The target was a Stress-response A/B barrel domain-containing protein.

Target sequence: MGLIHILFFKFGASAPSDIVADICQRLVSLQEKCVSPNTGKPYIKSFKGGKDNSPEGKQGGFTHAFVCEFENDADRYYYLNRDPAHLAFVDSLSTAPPGLIEDLKVLDFAPGIF

Starting antibody Fv, with its heavy chain (HC) and light chain (LC) each numbered sequentially: VH: QVQLQESGPGLVKPSETLSLTCTVSGFLVFLSNWHWVRQAPGKGLEWLGVIEISGATVYNTPFTSRLTISVDTSKNQFSLKLSSVTAADTAVYYCARVSYEGGLHWGQGTLVTVSS VL: EIVLTQSPDFQSVTPKEKVTITCRASQSIDKNLHWYQQKPDQSPKLLIKHATESASGIPSRFSGSGSGTDFTLTINSLEAEDAATYYCQQDEEYPFTFGQGTKLEIK

The two are predicted to dock like this:
């Protein structure tokens, strides 16, 4: 079983919905755009996300969640540190208006390891 | 443009803790990985460690017991603490980031002298 | 840990000459090697990324070549302002490592 990479975004209350949707769509598109330098093929096993719709009220102000799955440590290392599509996406967020992205939480785990 | 600026005391006494801050401008600190590198006077470059977007840290082997790298999102800063310093820790300290261009992009550097 | 060994450690050169600096990795790092120029009292400046690609704003006289374990930085027609120390660096894996540096001086 691989590695799970979870992101929680807190977009500001005044964030335009079309801009938020664009950021979210570009993020999940990394599943297709992030390719292995060895094979030239996509290496992210799954990349899903969406707007919070939990009725429990325990979101802590976070508005969107994303779940990304890697086969192994090497793919995660490449994604985080060297993948040009991922790095370009992250750098594009530097042009976001102040307050658009208020917070980000990241949690990684290997399934079954407690 | 993303800009990195190191700050902290220029002088630290032996056995004390060296503490430095990197102020990040033009980018949100919680959206990237952040690195520290140092250079002793007249010597080469030495990578100290990284704090990743998840909060996980990786330290170069000689520093695993003495080094702490952390992020302060409220100030848009990340920091370095190096405990139990000696004269061998005298160096220019750089904060750095890997961007979409590839390779490390460096701050200006700050000299820290360890002396009695 | 991946060791990078540069050659030469020091070279005194005449303007307009071609200069070649080599970097050898202790194991394959594909093209995950970068070259930096550092002038006295300045931070390192990225010259070449991914072994062969010029960084933004770098004069065309700087070029890089190599893949795997053997890499070369070439300065075609050296200029006086190129007097500096040059470092190679790998990011194939943690820890990131640097070559020991090559100091170029103008005769």
């Amino acid at each position: 079983m691989g590695l799970i990479h979870i992101l929680f975004f807190k977009f500001g209350a005044s964030a335009p919905s079309d801009i938020v949707a664009d950021i979210c769509q570009r993020l999940v598109s990394l599943q297709e755009k992030c390719v292995s330098p060895n094979t030239g093929k996509p290496y992210i096993k799954s990349f899903k996300g969406g707007k919070d719709n939990s009725p429990e009220g325990k979101q802590g102000g976070f508005t969107h969640a994303f779940v990304c799955e890697f086969e192994n440590d090497a793919d995660r290392y490449y994604y985080l540190n060297r993948d040009p599509a991922h790095l370009a996406f992250v750098d594009s967020l530097s042009t976001a208006p102040p307050g658009l992205i208020e917070d980000l939480k990241v949690l990684d785990f290997a399934p079954g390891i407690f | 443009q993303v800009q990195l600026q190191e700050s902290g005391p220029g002088l630290v006494k032996p056995s004390e803790t060296l503490s430095l801050t990197c102020t990040v401008s033009g980018f949100l600190v919680f959206l990237s990985n952040w690195h520290w590198v140092r250079q002793a006077p007249g010597k080469g470059l030495e990578w100290l460690g990284v704090i990743e977007i998840s909060g996980a840290t990786v330290y170069n082997t000689p520093f695993t017991s003495r080094l702490t790298i952390s992020v302060d999102t409220s100030k848009n800063q990340f920091s370095l603490k190096l405990s139990s310093v000696t004269a061998a820790d005298t160096a220019v300290y750089y904060c750095a980031r890997v961007s979409y261009e590839g390779g490390l992009h460096w701050g200006q550097g700050t000299l820290v002298t360890v002396s009695s | 840990e991946i060791v990078l060994t540069q050659s030469p450690d020091f070279q005194s050169v005449t303007p307009k000459e071609k200069v070649t600096i080599t970097c050898r990795a202790s194991q394959s790092i594909d093209k995950n090697l970068h070259w930096y120029q550092q002038k006295p009292d300045q931070s390192p400046k990225l010259l070449i990324k991914h072994a062969t690609e010029s960084a933004s704003g770098i004069p065309s006289r700087f070029s890089g070549s190599g893949s795997g374990t053997d890499f070369t930085l070439t300065i075609n027609s050296l200029e006086a302002e190129d007097a500096a120390t040059y470092y190679c660096q790998q990011d194939e894996e943690y820890p990131f490592t640097f070559g020991q540096g090559t100091k170029l001086e103008i005769k």

Every structure and effect reported here came from computational prediction rather than measurement.

## Candidate 1: HC F30L

The predicted effect of HC F30L was to reduce target engagement relative to the starting design. HC Phe30, in CDR-H1, had rested against target Ile101, Asp103 and Leu104. The leucine variant could not be placed reliably on the target, so its contacts were unknown. Leucine kept the hydrophobic character but may have covered this patch less well than a broad, flat ring.

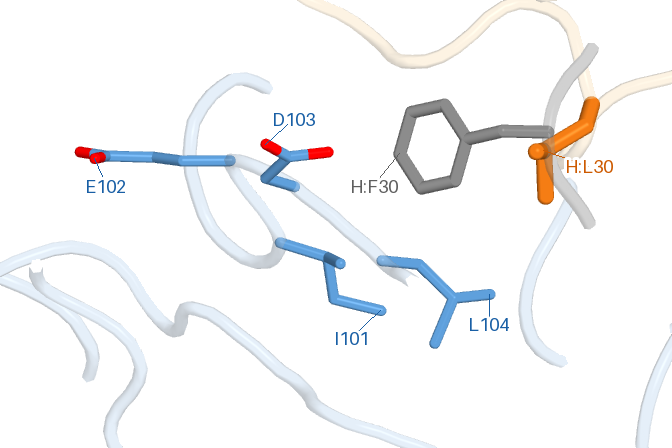
HC F30L beside target Ile101, Glu102, Asp103 and Leu104, with the old side chain in gray, the new one in orange and target residues in blue. Each close-up shows one of several predicted models, with close polar atoms joined by dashes; a bond that most other predictions lack is treated as absent in the text.

## Candidate 2: LC E92R

In the LC E92R variant, the binder's predicted hold on the target was weaker. LC Glu92, in CDR-L3, had formed a salt bridge with target Arg82. No dependable binding arrangement emerged with arginine, plausibly because the substitution brought two positive charges together.

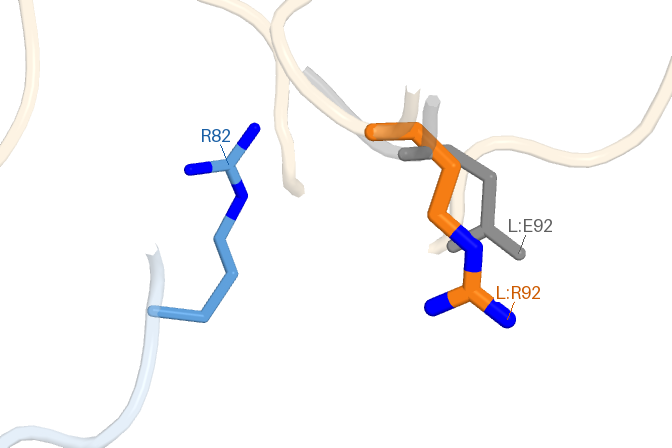
LC E92R beside target Arg82.

## Candidate 3: LC E92W

LC E92W left the modelled hold looser than in the starting design, still the best design so far. The geometry of the complex was again uncertain. Tryptophan carried no charge, so repulsion could not explain both results; the site beside target Arg82 may also have been a poor fit for bulky side chains.

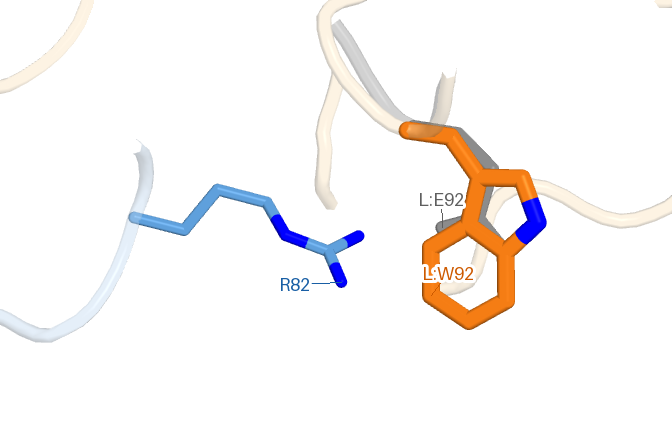
LC E92W beside target Arg82.

## Candidate 4: HC S32T

Here HC S32T raised predicted binding greatly. HC Ser32, in CDR-H1, had made no consistent target contact, and threonine only grazed target Val90. Elsewhere, LC Tyr94 gained packing against target Asn81, while HC Phe27 lost its packing against target Asp91.

These small shifts did not explain so large a gain. Threonine kept the hydroxyl and added a methyl branch near the backbone, which may have steadied the loop. The substitution was carried forward.

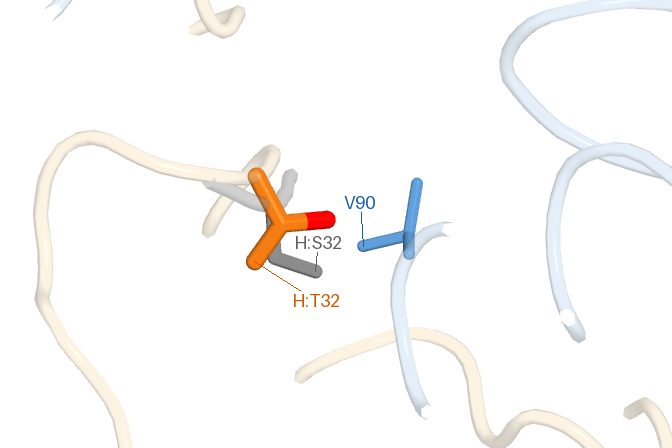
HC S32T beside target Val90.

## Candidate 5: LC F96L

The computed effect of LC F96L was reduced engagement relative to the best design so far. LC Phe96, in CDR-L3, had brushed target Tyr77 and Asn81. Leucine kept only the faint contact with Tyr77, and LC Tyr94 stopped packing against Asn81. The aromatic ring probably filled space that helped support this part of the interface.

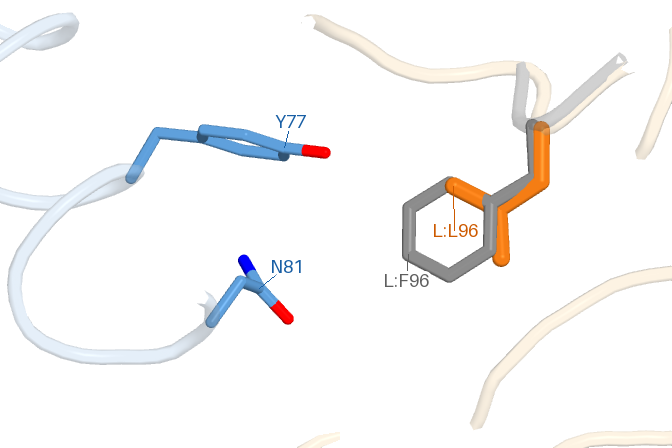
LC F96L beside target Tyr77 and Asn81.

## Candidate 6: HC F27H + HC N33S

In the HC F27H + HC N33S variant, the predicted hold was weaker. In CDR-H1, Phe27 had lain against Val90 and Ser94 on a target helix. The more polar histidine kept Ser94 and both packed against and hydrogen-bonded to target Asp91, but gave up Val90. HC Asn33 had lightly touched target Leu80 and Asn81, whereas serine reached only Asn81.

HC Leu31 also lost its packing against target Ile101, LC Tyr94 its packing against target Asn81, and LC Glu93 a backbone hydrogen bond to target Tyr77. The new hydrogen bond apparently did not offset the losses, though neither substitution could be blamed alone.

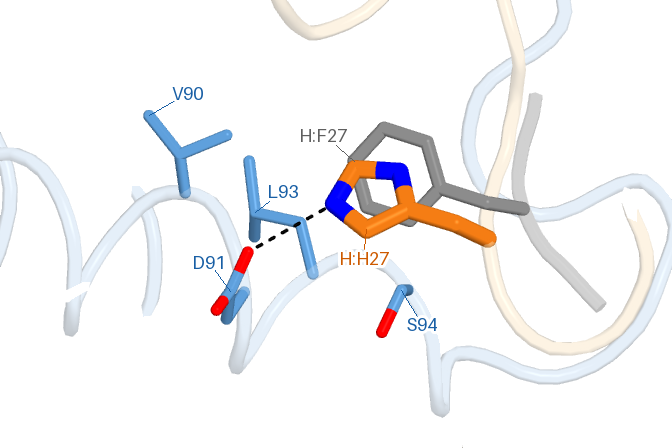
HC F27H beside target Val90, Asp91, Leu93 and Ser94.

## Candidate 7: HC S54I

HC S54I left the modelled hold far looser than in the best design so far. HC Ser54, in CDR-H2, had sat against Val106 on a target strand, and isoleucine reached target Asp108 as well. Target Ile101 switched partners from HC Leu31 to HC Leu28, and LC Tyr94 lost its packing against target Asn81. These distant changes suggested that the larger side chain disturbed how the antibody was seated.

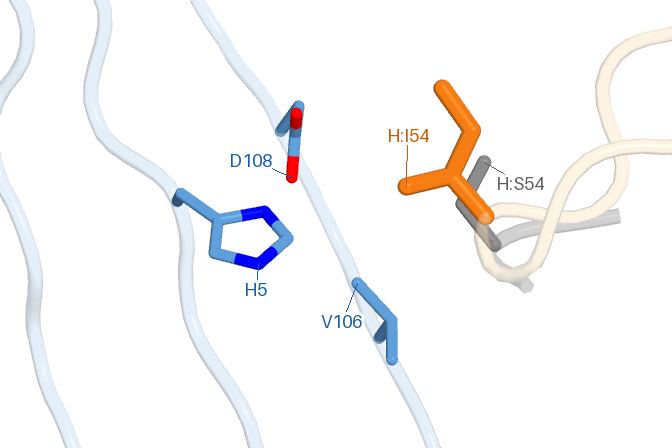
HC S54I beside target His5, Val106 and Asp108.

## Candidate 8: HC G26P

Here HC G26P lowered predicted binding sharply. HC Gly26 had only skimmed target Ser94, and proline made no stable contact. Further along CDR-H1, Leu28 gained target Ile101, but Leu31 lost both that residue and target Leu104. Proline's ring ruled out many backbone shapes open to glycine, so it may have distorted the loop.

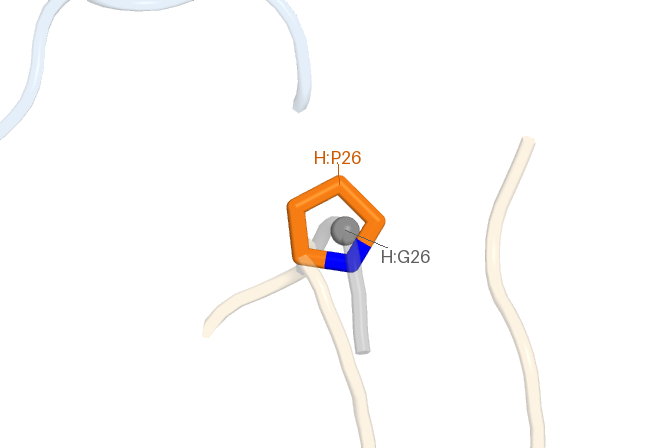
HC G26P, with no target residue near enough to be drawn.

## Candidate 9: LC D91W

The predicted effect of LC D91W was a large reduction in engagement. LC Asp91, in CDR-L3, had made a backbone hydrogen bond with target Tyr77 and packed against target Arg82. The tryptophan variant gave no trustworthy placement. Its double ring was probably too large for a spot that had held a short, polar side chain.

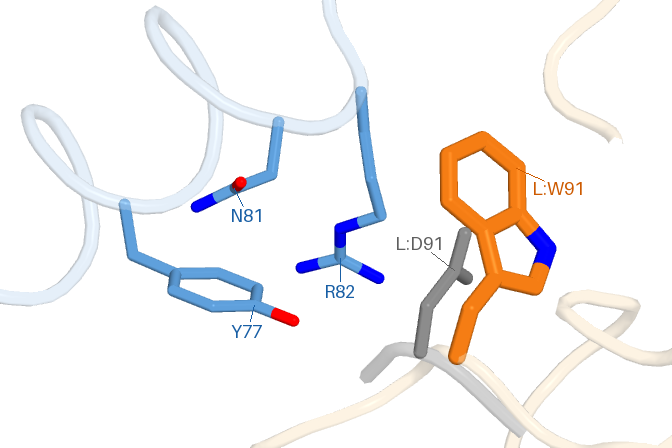
LC D91W beside target Tyr77, Asn81 and Arg82.

## Candidate 10: HC S54W

In the HC S54W variant, the computed hold was much weaker. Where serine had met only target Val106, tryptophan also spread over target His5, Arg76, Leu80 and Asp108, while LC Tyr94 again lost its packing against target Asn81. As with isoleucine, the extra contacts probably reflected crowding more than a good fit.

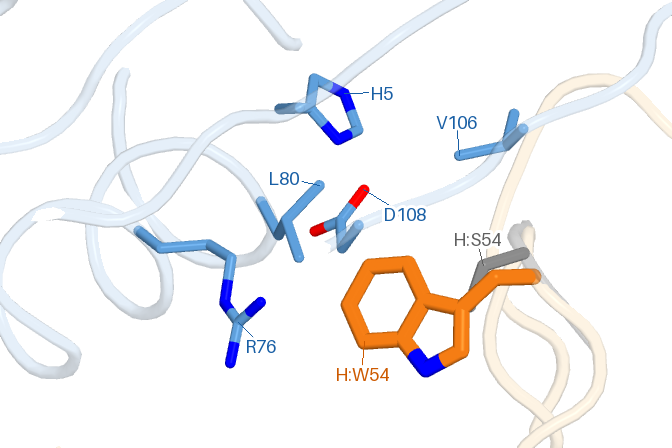
HC S54W beside target His5, Arg76, Leu80, Val106 and Asp108.

## Candidate 11: HC G26L + LC N32Q

HC G26L + LC N32Q left the predicted hold looser than in the best design so far. Locally, little changed: leucine grazed target Ser94 as glycine had, and glutamine in CDR-L1 kept asparagine's hydrogen bond and packing with target Arg82. However, HC Leu31 no longer packed against target Ile101 and Leu104, nor LC Asp91 against target Arg82.

HC Leu31 had lost the same contacts with HC G26P, hinting that the loop relied on glycine. The longer glutamine could also have contributed, and the two effects were not separated.

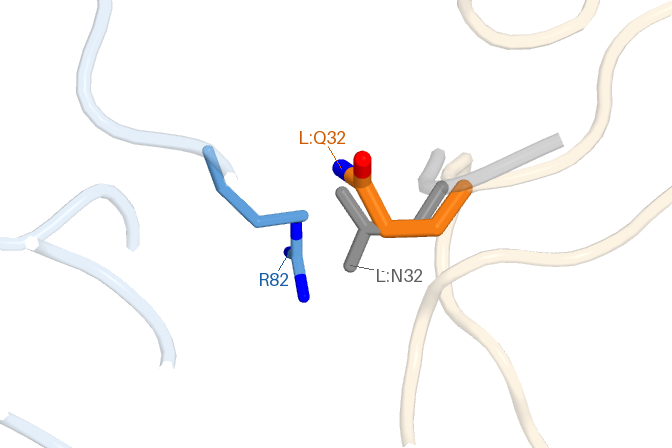
LC N32Q beside target Arg82.

## Candidate 12: HC N33G + LC F96W

Here HC N33G + LC F96W raised predicted binding. Glycine gave up HC Asn33's faint contacts with target Leu80 and Asn81. Where LC Phe96 had only brushed the target, tryptophan, with its larger ring and NH donor, hydrogen-bonded to Tyr77 and packed against Asn81. Packing was lost between HC Tyr100 and target Ala88 and between LC Tyr94 and target Asn81, as was LC Glu93's backbone hydrogen bond to target Tyr77.

Glycine may have made room for tryptophan, but neither was tested alone, so the credit belonged to the pair. Both were carried forward with HC S32T.

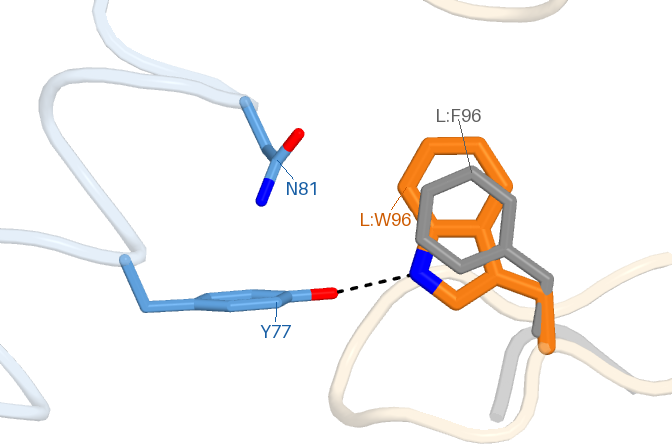
LC F96W beside target Tyr77 and Asn81.

## Candidate 13: HC S54L

The modelled effect of HC S54L was greatly reduced engagement relative to the best design so far. Serine had still rested against target Val106, whereas the leucine variant could not be positioned with confidence. Isoleucine, tryptophan and leucine differed in shape but were all larger and more hydrophobic than serine, suggesting that this position needed to stay small, polar or both.

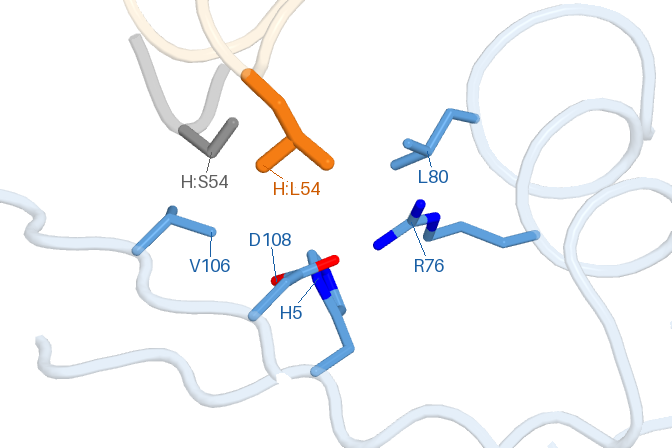
HC S54L beside target His5, Arg76, Leu80, Val106 and Asp108.

## Candidate 14: LC Y94W

In the LC Y94W variant, the predicted hold was essentially unchanged. LC Tyr94, in CDR-L3, had packed against target Tyr77 and hydrogen-bonded to target Asn81. Tryptophan packed against both without that bond, while HC Tyr100 gained packing with target Ala88 and a backbone hydrogen bond to target Asp91. Gains and losses seemed to balance, and tyrosine was retained.

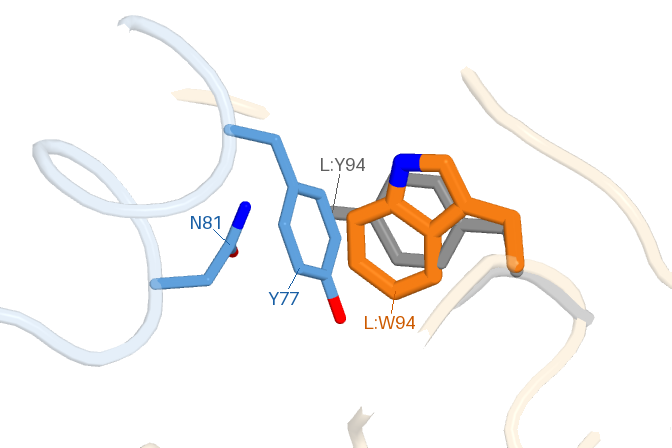
LC Y94W beside target Tyr77 and Asn81.

## Candidate 15: LC D91N

LC D91N left the computed hold tighter than in the best design so far. Asparagine kept aspartate's backbone hydrogen bond to target Tyr77 and its packing against target Arg82, and added a backbone hydrogen bond to Arg82. Neighboring LC Glu92 lost its salt bridge to that arginine, so the bridge was evidently dispensable here.

Unlike tryptophan, asparagine removed the charge while preserving size and polarity, which may have let the loop settle better around the arginine. The substitution was carried forward.

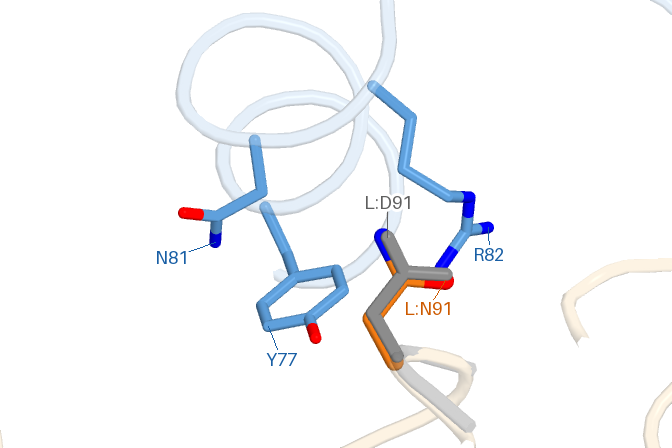
LC D91N beside target Tyr77, Asn81 and Arg82.

## Candidate 16: HC F30Y

Here HC F30Y lowered predicted binding. Tyrosine kept phenylalanine's packing along target Ile101, Glu102, Asp103 and Leu104 and added hydrogen bonds to the backbone of Ile101 and Glu102, so the contacts did not explain the decline. Burying the hydroxyl may have cost more in lost hydration than those bonds returned.

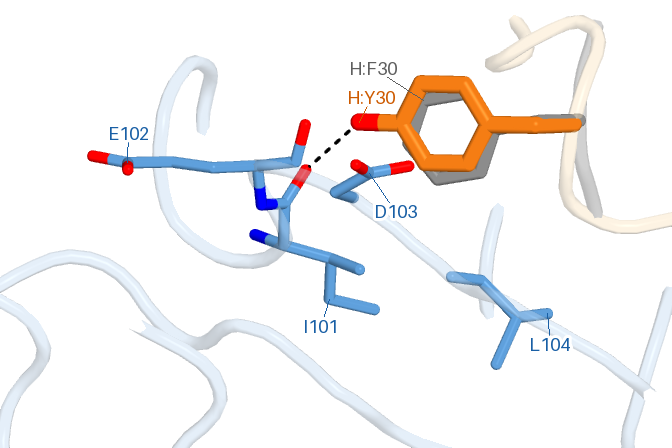
HC F30Y beside target Ile101, Glu102, Asp103 and Leu104.

## The resulting design

Candidate 15 was the best overall, combining HC S32T + HC N33G + LC D91N + LC F96W. Its predicted binding was far better than that of the starting design, and its interface was modelled with confidence.

Final sequence: VH: QVQLQESGPGLVKPSETLSLTCTVSGFLVFLTGWHWVRQAPGKGLEWLGVIEISGATVYNTPFTSRLTISVDTSKNQFSLKLSSVTAADTAVYYCARVSYEGGLHWGQGTLVTVSS VL: EIVLTQSPDFQSVTPKEKVTITCRASQSIDKNLHWYQQKPDQSPKLLIKHATESASGIPSRFSGSGSGTDFTLTINSLEAEDAATYYCQQNEEYPWTFGQGTKLEIK

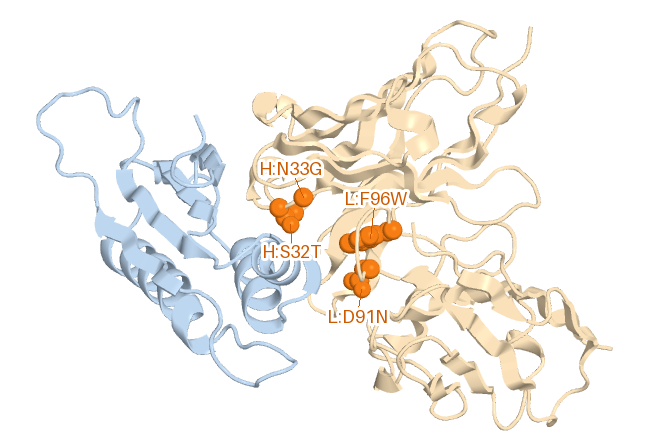
The whole final complex, with the target in pale blue, the binder in pale orange and side chains that differ from the start as orange spheres.

## What the target wanted from a binder

On the heavy chain, the predictions favored a largely hydrophobic surface. HC Phe27 covered target Val90 and Ser94, HC Phe30 lay along target Ile101 to Leu104, and HC Leu28, Leu31 and Ile53 together met target Leu93, Ile101, Leu104 and Val106. In CDR-H3, which was never varied, Val98 met target Leu87, while Arg97 formed a salt bridge with target Asp91 and Tyr100 packed against it.

On the light chain, they favored hydrogen-bonding partners: aromatic LC Tyr94 and Trp96 for target Tyr77 and Asn81, and polar LC Asn32, Asn91 and Glu92 around target Arg82, partly through backbone bonds. Tryptophan served about equally well at LC 94. In support, they favored threonine at HC 32, glycine at HC 26, serine at HC 54, and glycine at HC 33 when paired with LC Trp96.

The predictions argued against large hydrophobic residues at HC 54, proline at HC 26, leucine or tyrosine at HC 30, tryptophan at LC 91, arginine or tryptophan at LC 92, and leucine at LC 96.